Our target is glutaredoxin, with this sequence: MKPVQIYTTPTCGYCAAAKRLLTSKGVSYAEVDVAAHPARRAEMMERAGGRRTVPQIFIDGQHVGGCDDLYELNETGKLDPMLQD

Here is the starting antibody Fv, its heavy chain (HC) and light chain (LC) each numbered sequentially: VH: QVQLEQSGAEVKKPGSSVKVSCKASGPGRTSGHYSWVRQAPGQGLEWMGRIMIAIGIANYAQKFQGRVTFTADKSTATSYMELRSLKSEDTAVYYCARSLRRKLGHAMDVWGLGTTVTVSS VL: DIVMTQSPLSLPVIPGEPASISCRSSQSLLNDDGDFTLDWYLQKPGQSPQLLIYLNSNRFSGVPDRFSGSGSGTDFTLTISRVEAEDVGVYYCLQSNEYPPYTFGGGTKLEIK

Structure prediction before any mutation:
């Protein structure tokens, strides 16, 4: 499985949903809490092309987008190939 | 392409509630967001809110916050709009519409035919 | 909420001539991705709305090339280069940014003279 990183906040429902989808795929993701670490929000924004919202998901260093992006990739059969070695 | 089938017309008394359904069929029916948009007679379009059907998370326009609830049944690809404490001003056609973030941003590319709700004393 | 102001309210046209519809927003529609989140819809008499233009300037599939969208910031225009009889109806702009709510303009009724 490719490495996955996700930027989140603790009370974000979209973040929880994105993590549930990744877990259902057997993915072990690295989570960055941007509420606890405000400097990491600036890092997220730079990597996410200016997006300020959570979640923001990266697969093998490539920006996938947020929760709605991740679910749409899954529903069109495009997510599994991105996750597999 | 997704097709949207809405429940039939409703006649309601003031103070009651109405629940309108929107069933999606076809490829990608559980993808994206489903918005509810209403149109009072002779008036313009009014966005009420949206729900992400796959996960059941909804966002509402402030005007409707507290009076409307969106729900979804992912297994049947059906979304529901329940509007409570009806007033005569709620007489309108209620549309559901789908958007796909990755293709069109939040633009609504597929629309139901609308459900007429009449609120009369 | 972002207020959307459309003009004119009514637009009588002669078939074959150009038409322009204006939409202004109370704040910039530039989203975090660098797109302007302004969409255009047509509601023909007795029908559901249909998408014409998304993200300011992109024609939706099947929409004739006589329809075009342009603008930036807070000022947007829908242009019909040569109006045809089937173009009659009410045109709406919608701002659809990443942060709901979305808001429609008041509509512009296009009529044949």
């Amino acid at each position: 499985m490719k490495p996955v990183q996700i930027y989140t906040t603790p009370t974000c429902g979209y973040c929880a949903a994105a993590k549930r989808l990744l877990t259902s795929k057997g993915v072990s993701y690295a989570e960055v809490d941007v509420a606890a670490h405000p400097a990491r929000r600036a890092e997220m924004m730079e990597r996410a092309g200016g997006r300020r919202t959570v979640p923001q998901i990266f697969i093998d260093g490539q920006h996938v987008g947020g929760c709605d992006d991740l679910y749409e990739l899954n529903e069109t059969g495009k997510l599994d190939p991105m996750l597999q070695d | 392409q997704v097709q949207l089938e809405q429940s039939g017309a409703e006649v309601k008394k003031p103070g009651s509630s109405v629940k309108v359904s929107c069933k999606a069929s076809g490829p990608g029916r559980t993808s994206g967001h489903y918005s509810w948009v209403r149109q009072a007679p002779g008036q313009g379009l009014e966005w009420m809110g949206r729900i992400m059907i796959a996960i059941g998370i909804a966002n509402y326009a402030q005007k409707f916050q507290g009076r409307v609830t969106f729900t979804a049944d992912k297994s049947t690809a059906t979304s529901y709009m329940e509007l409570r404490s009806l007033k005569s001003e709620d007489t309108a056609v209620y549309y559901c519409a789908r958007s796909l973030r990755r293709k069109l941003g939040h633009a609504m590319d597929v629309w139901g035919l609308g459900t007429t709700v009449t609120v009369s004393s | 909420d972002i207020v959307m102001t459309q003009s004119p309210l009514s637009l009588p046209v002669i078939p074959g001539e150009p038409a322009s519809i204006s939409c202004r927003s109370s704040q910039s529609l530039l989203n975090d991705d660098g797109d302007f989140t302004l969409d255009w819809y047509l509601q023909k008499p007795g029908q559901s709305p249909q998408l014409l233009i998304y993200l300011n300037s992109n024609r939706f599939s099947g929409v004739p090339d006589r329809f075009s969208g342009s603008g930036s910031g807070t000022d947007f225009t829908l242009t019909i280069s040569r109006v045809e009889a089937e173009d009659v109806g009410v045109y709406y702009c919608l701002q659809s940014n990443e942060y709901p709510p979305y808001t429609f303009g008041g509509g512009t009724k296009l009529e044949i003279k």

Every structure and every effect on binding that I describe is computed, and none has been measured.

We begin with HC M52→F + LC D32→S, which is predicted to be a large loss for binding. In the starting design, HC M52 rests against the target's D68 and Y71. LC D32 lies along the target's G50 and R51, and holds R52 by both a salt bridge and a hydrogen bond to its backbone. The variant cannot be placed on the target with any confidence. A rigid ring may fit poorly where methionine could flex, and serine has no charge to offer an arginine, but this pair cannot tell us which matters more. The starting design remains the current lead.

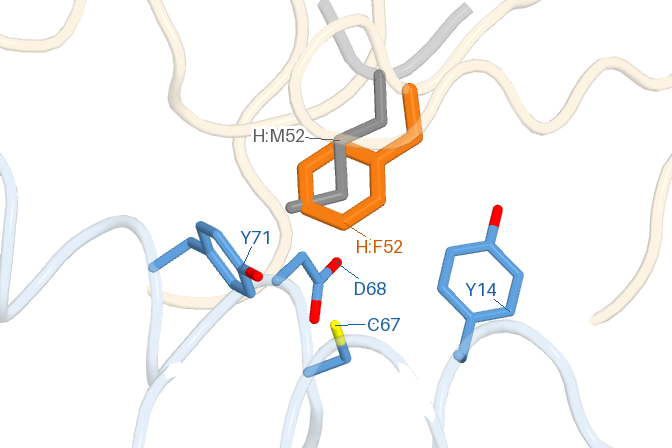
HC M52→F is shown with the old side chain in gray, the new one in orange, and the target's Y14, C67, D68 and Y71 in blue. These views use one predicted model apiece and draw its polar contacts as dashes; the description keeps to bonds found in a majority of the models.

The HC I55→T + HC L100→R variant's modelled grip on the target is looser than before. In CDR-H2, I55 touches the target's Y14, A17 and Y71, and threonine keeps only A17 and Y71. In CDR-H3, L100 leans on the target's E72. You might expect an arginine there to pair with the glutamate, yet it finds no stable partner. HC H33 gains a hydrogen bond to the target's Y14, while HC R101 gains a salt bridge to D69 but loses its backbone hydrogen bond to E72. Either substitution could be responsible, since each puts a polar group where a hydrophobic one was packing. We keep neither.

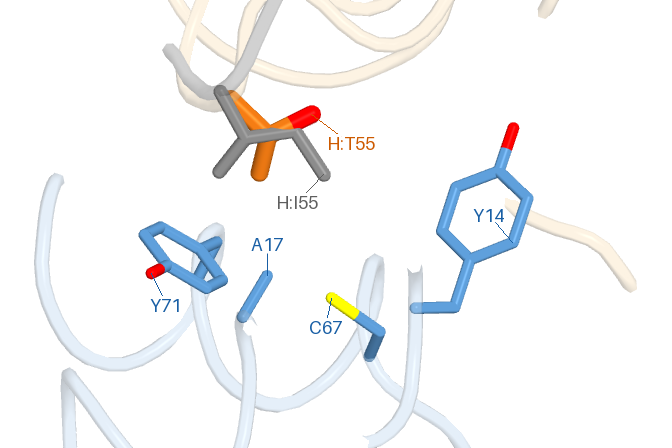
HC I55→T is shown beside the target's Y14, A17, C67 and Y71.

I'd call HC I55→V + HC H106→Y a predicted winner for binding the target. Valine, like threonine, keeps the target's A17 and Y71 and gives up Y14, so that last contact seems dispensable at this position. In CDR-H3, H106 only grazes the target's D68, whereas the longer tyrosine donates a hydrogen bond to it. HC H33 now bonds to D68 as well. Surrounding a carboxylate with donors is an appealing explanation, though I can't separate it from the effect of the valine. This variant becomes the current lead.

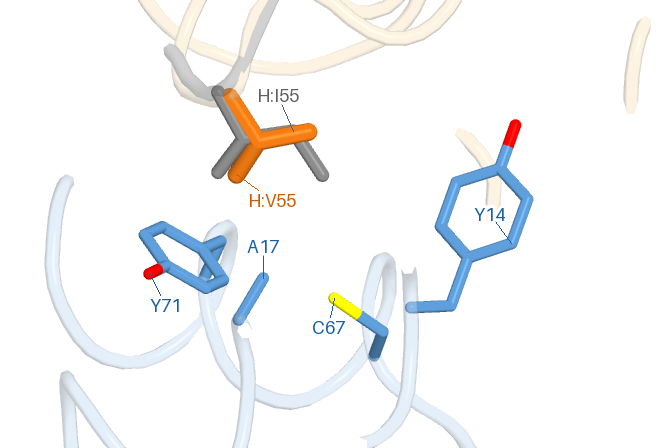
HC I55→V is shown with the target's Y14, A17, C67 and Y71.

HC R50→T is a large predicted loss for binding. This CDR-H2 arginine merely brushes the target's Y14, and threonine makes no lasting contact at all. The wider changes are more telling. HC N59 loses its hydrogen bond to Y14, and HC L100 comes off the target's E72. HC R102 takes the place of HC R101 next to the target's R51, another positive charge. I infer that HC R50 helps hold its neighbours in position, a job that its slight direct contact would never reveal. The arginine stays.

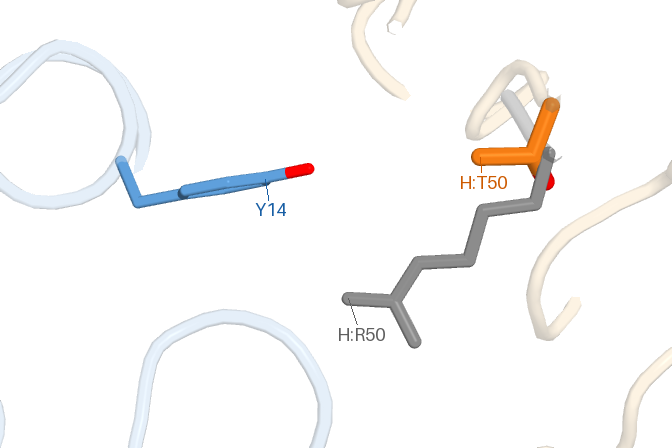
HC R50→T is shown near the target's Y14.

With HC T30→I, the computed grip on the target is tighter than before. In CDR-H1, T30 makes a hydrogen bond to the target's E75. Isoleucine has no hydroxyl, but it bonds to E75 through its backbone. The backbone of HC R29 joins in, and HC S31 settles against the target's E72. My reading is that the loop sits better against this acidic helix, with the main chain supplying the donors. We carry the isoleucine into the current lead.

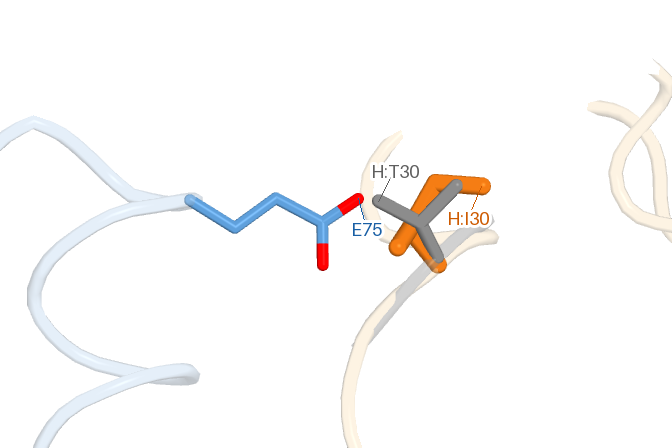
HC T30→I is shown next to the target's E75.

I'd call HC G28→N + HC R101→Y a loser for predicted binding. Position 28 is peripheral: glycine skims the target's E75, and asparagine skims E75 and T76. R101 is central, packing against the target's D68 and bonding to E72 through its backbone, although it sits uncomfortably near the target's R51. Tyrosine removes that repulsion and lies against D68 and D69, but the backbone bond disappears. HC R102 also loses its backbone bond to E72 and ends up near R51, while HC L100 leaves E72 and HC M52 leaves C67. I suspect that CDR-H3 is unsettled without its arginine, though the asparagine may contribute. The current lead stands.

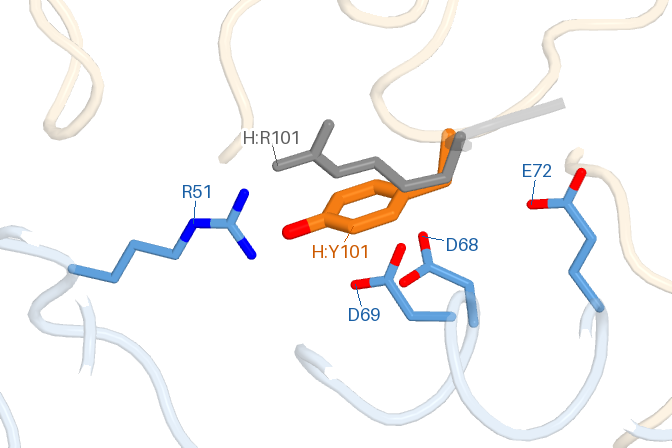
HC R101→Y is shown among the target's R51, D68, D69 and E72.

LC N31→D + LC Y99→D is predicted to be binding-neutral. Position 31, in CDR-L1, has no persistent contact with the target as either residue. In CDR-L3, Y99 rests on the target's T53, and the short aspartate lets go of it. LC E98 packs against T53 instead, which may compensate, and LC D32 slips off the target's G50. This edge of the interface appears forgiving, but we adopt neither substitution.

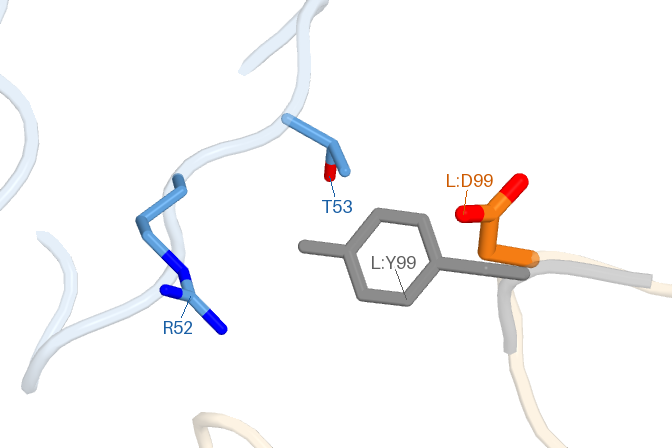
LC Y99→D is shown with the target's R52 and T53.

With LC N31→D alone, the modelled grip is no tighter or looser than before. Extra negative charge might seem useful in a loop that faces the target's R51 and R52, but neither asparagine nor aspartate engages the target from here. A complementary charge presumably has to be within reach to help. The current lead is unchanged.

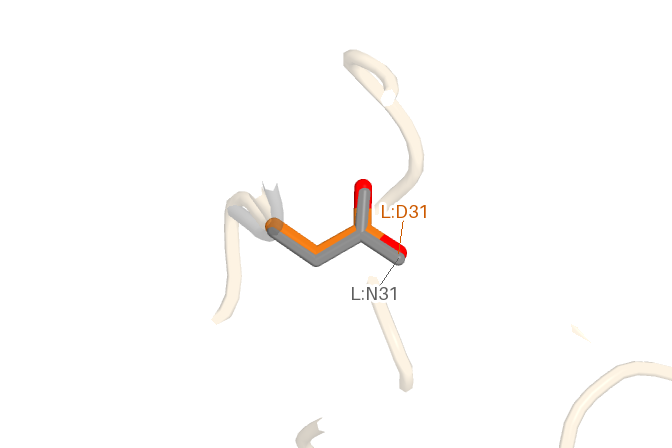
LC N31→D is shown with no target residue close enough to be drawn.

I'd call HC S31→K + LC D33→Q a heavy loser for binding the target, as predicted. In the current lead, HC S31 nestles against the target's E72 and E75, bonding to E75 through both side chain and backbone. LC D33 forms a salt bridge with the target's R51. No reliable complex emerges for the variant. Lysine has the charge to suit those glutamates but may be too long for the space, and glutamine gives up the ion pair with R51. Either could do the damage, and both are dropped.

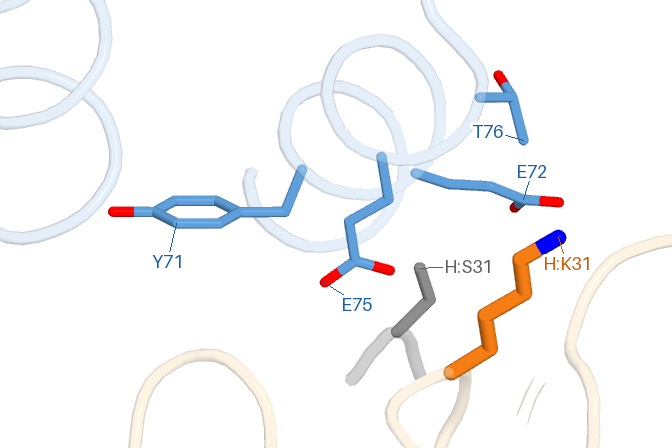
HC S31→K is shown with the target's Y71, E72, E75 and T76.

HC G28→A comes out binding-neutral in the prediction. Alanine, like glycine, makes only glancing contact with the target's E75. The loop seems to have room for a methyl group without gaining anything from it, so the current lead keeps its glycine.

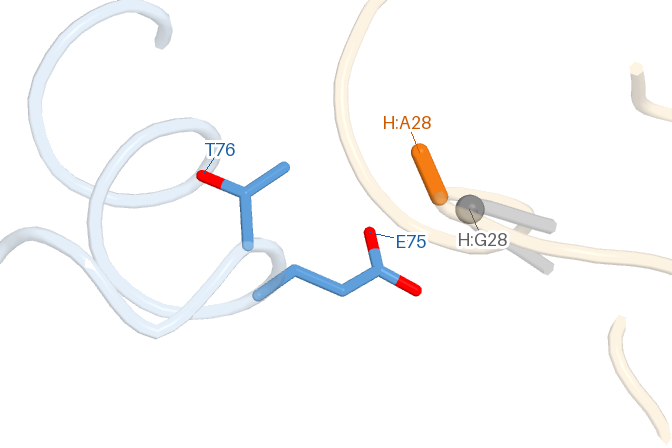
HC G28→A is shown near the target's E75 and T76.

The HC G28→A + HC S31→A + LC N31→D variant's predicted grip is tighter than before. HC A28 grazes the target's E75 and T76, and LC D31 still has no partner. HC A31 keeps the packing against E72 and E75 but loses the serine's hydrogen bonds, and the backbone bonds from HC R29 and HC I30 to E75 go too. So the contacts don't explain the gain. The other two substitutions were each neutral alone, which points toward HC S31→A, but it may need their company. All three enter the current lead.

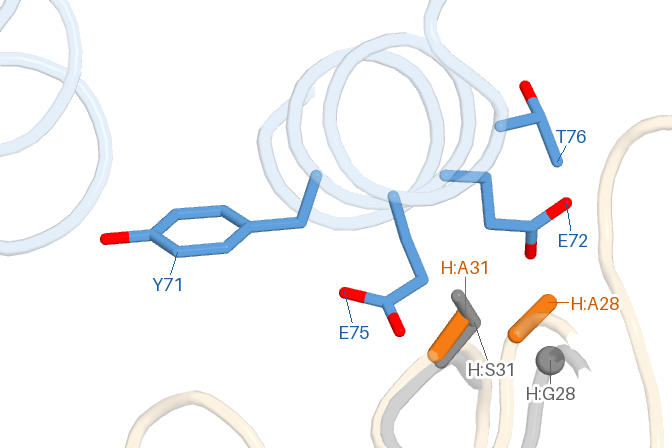
HC S31→A and HC G28→A are shown with the target's Y71, E72, E75 and T76.

I'd call HC H33→R + HC N59→G + HC L100→T a predicted loser by a wide margin. Arginine at 33 replaces a hydrogen bond to the target's D68 with a salt bridge and also packs against Y14, which sounds attractive. But glycine at 59 gives up the hydrogen bond to Y14, and threonine at 100 loses touch with the target's E72. HC R101 stops packing against D68, and CDR-H1 shifts, regaining backbone bonds to E75. I can't apportion the blame, but the new salt bridge does not rescue the combination. We stay with the current lead.

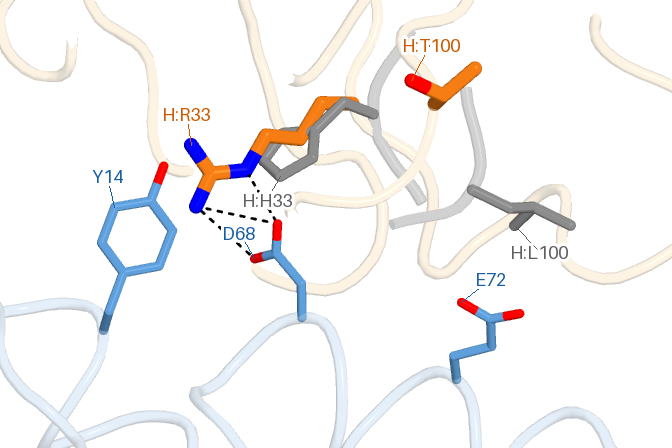
HC H33→R and HC L100→T are shown with the target's Y14, D68 and E72.

HC I57→T is a large loss for computed binding. This CDR-H2 isoleucine covers the target's G13 and Y14, and with threonine the model finds no convincing way to dock. Glycine leaves the target's backbone exposed, and beside a tyrosine ring that makes a natural seat for a hydrophobic side chain. Threonine is branched like isoleucine but smaller and polar, so I infer that nonpolar bulk is what counts here. We retain the isoleucine.

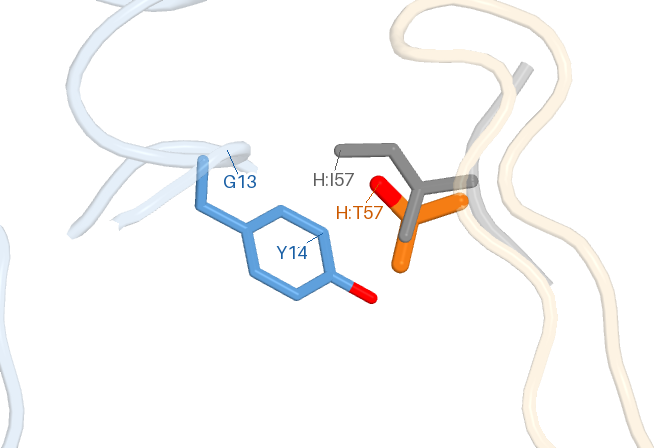
HC I57→T, laid onto the earlier design's pose, is shown with the target's G13 and Y14.

The HC G32→T + HC Y106→W variant's grip is predicted to be far looser than before. G32 just reaches the target's E72, and Y106 donates its hydrogen bond to the target's D68. The variant has no dependable pose, so I have no new contacts to compare. Threonine may crowd or reshape CDR-H1, while tryptophan is bulkier than tyrosine and lacks its hydroxyl. With the two confounded, we take neither forward.

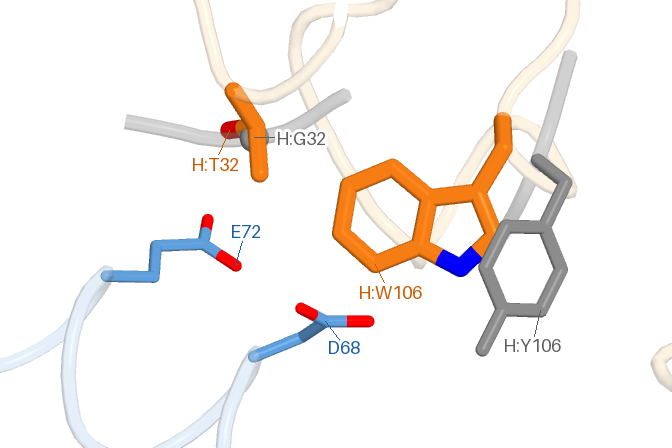
HC Y106→W and HC G32→T are shown with the target's D68 and E72.

I'd call HC M52→F, by itself, a major loser for predicted binding. In the current lead, methionine fits among the target's Y14, C67, D68 and Y71. Phenylalanine keeps the rest but loses C67, and HC N59 loses its hydrogen bond to Y14. New backbone bonds from CDR-H1 to the target's E75 do not make up for it. The site seems to need a slim, flexible side chain. This substitution could also account for the very first variant's result, leaving the effect of LC D32→S unknown. Methionine stays.

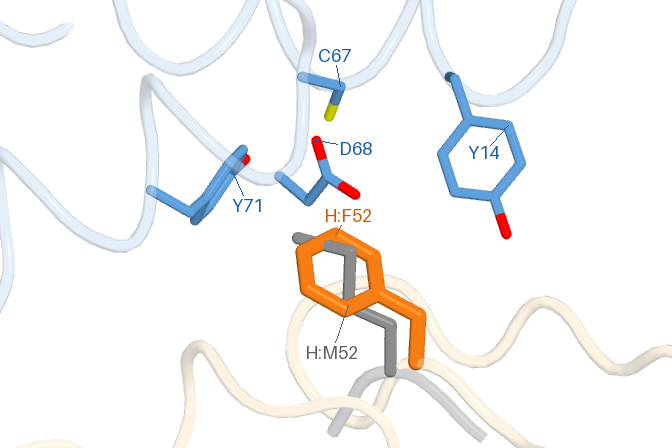
HC M52→F is shown among the target's Y14, C67, D68 and Y71.

The best design overall, then, carries HC G28→A + HC T30→I + HC S31→A + HC I55→V + HC H106→Y + LC N31→D. It is predicted to bind far better than the starting design, with a confidently modelled interface.

Here is its sequence: VH: QVQLEQSGAEVKKPGSSVKVSCKASGPARIAGHYSWVRQAPGQGLEWMGRIMIAVGIANYAQKFQGRVTFTADKSTATSYMELRSLKSEDTAVYYCARSLRRKLGYAMDVWGLGTTVTVSS VL: DIVMTQSPLSLPVIPGEPASISCRSSQSLLDDDGDFTLDWYLQKPGQSPQLLIYLNSNRFSGVPDRFSGSGSGTDFTLTISRVEAEDVGVYYCLQSNEYPPYTFGGGTKLEIK

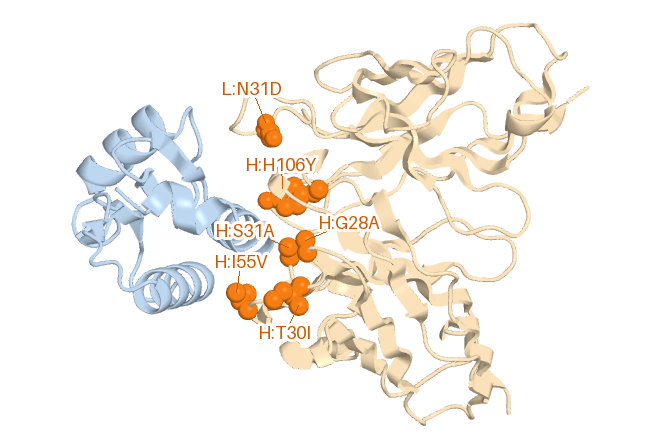
The whole final complex is shown with the target in pale blue, the binder in pale orange, and the side chains that differ from the start as orange spheres.

So what does glutaredoxin want from a binder? Over the target's G13, Y14, A17, C67 and Y71, the predictions favor aliphatic side chains: methionine at HC 52, valine at HC 55 and isoleucine at HC 57. They also favor keeping HC R50 and HC N59, since the latter's hydrogen bond to Y14 vanishes in several of the poorest variants.

Along the target's acidic D68, D69 and E72, they favor hydrogen-bond donors and well-placed positive charge. HC H33 and HC Y106 bond to D68, HC R101 pairs with D68 and HC R102 with D69, and HC L100 packs against E72. Near the target's E75, isoleucine at HC 30 and a small residue at HC 31 do well. The target's basic R51 and R52 are met by LC D33 and LC D32, though neither aspartate was tested alone.

The predictions argue against a phenyl ring at HC 52, a small polar residue at HC 57, and stripping out a supporting residue such as HC R50. They also warn against choosing by charge alone, because an added charge or hydrogen bond can come with a poorer modelled fit overall.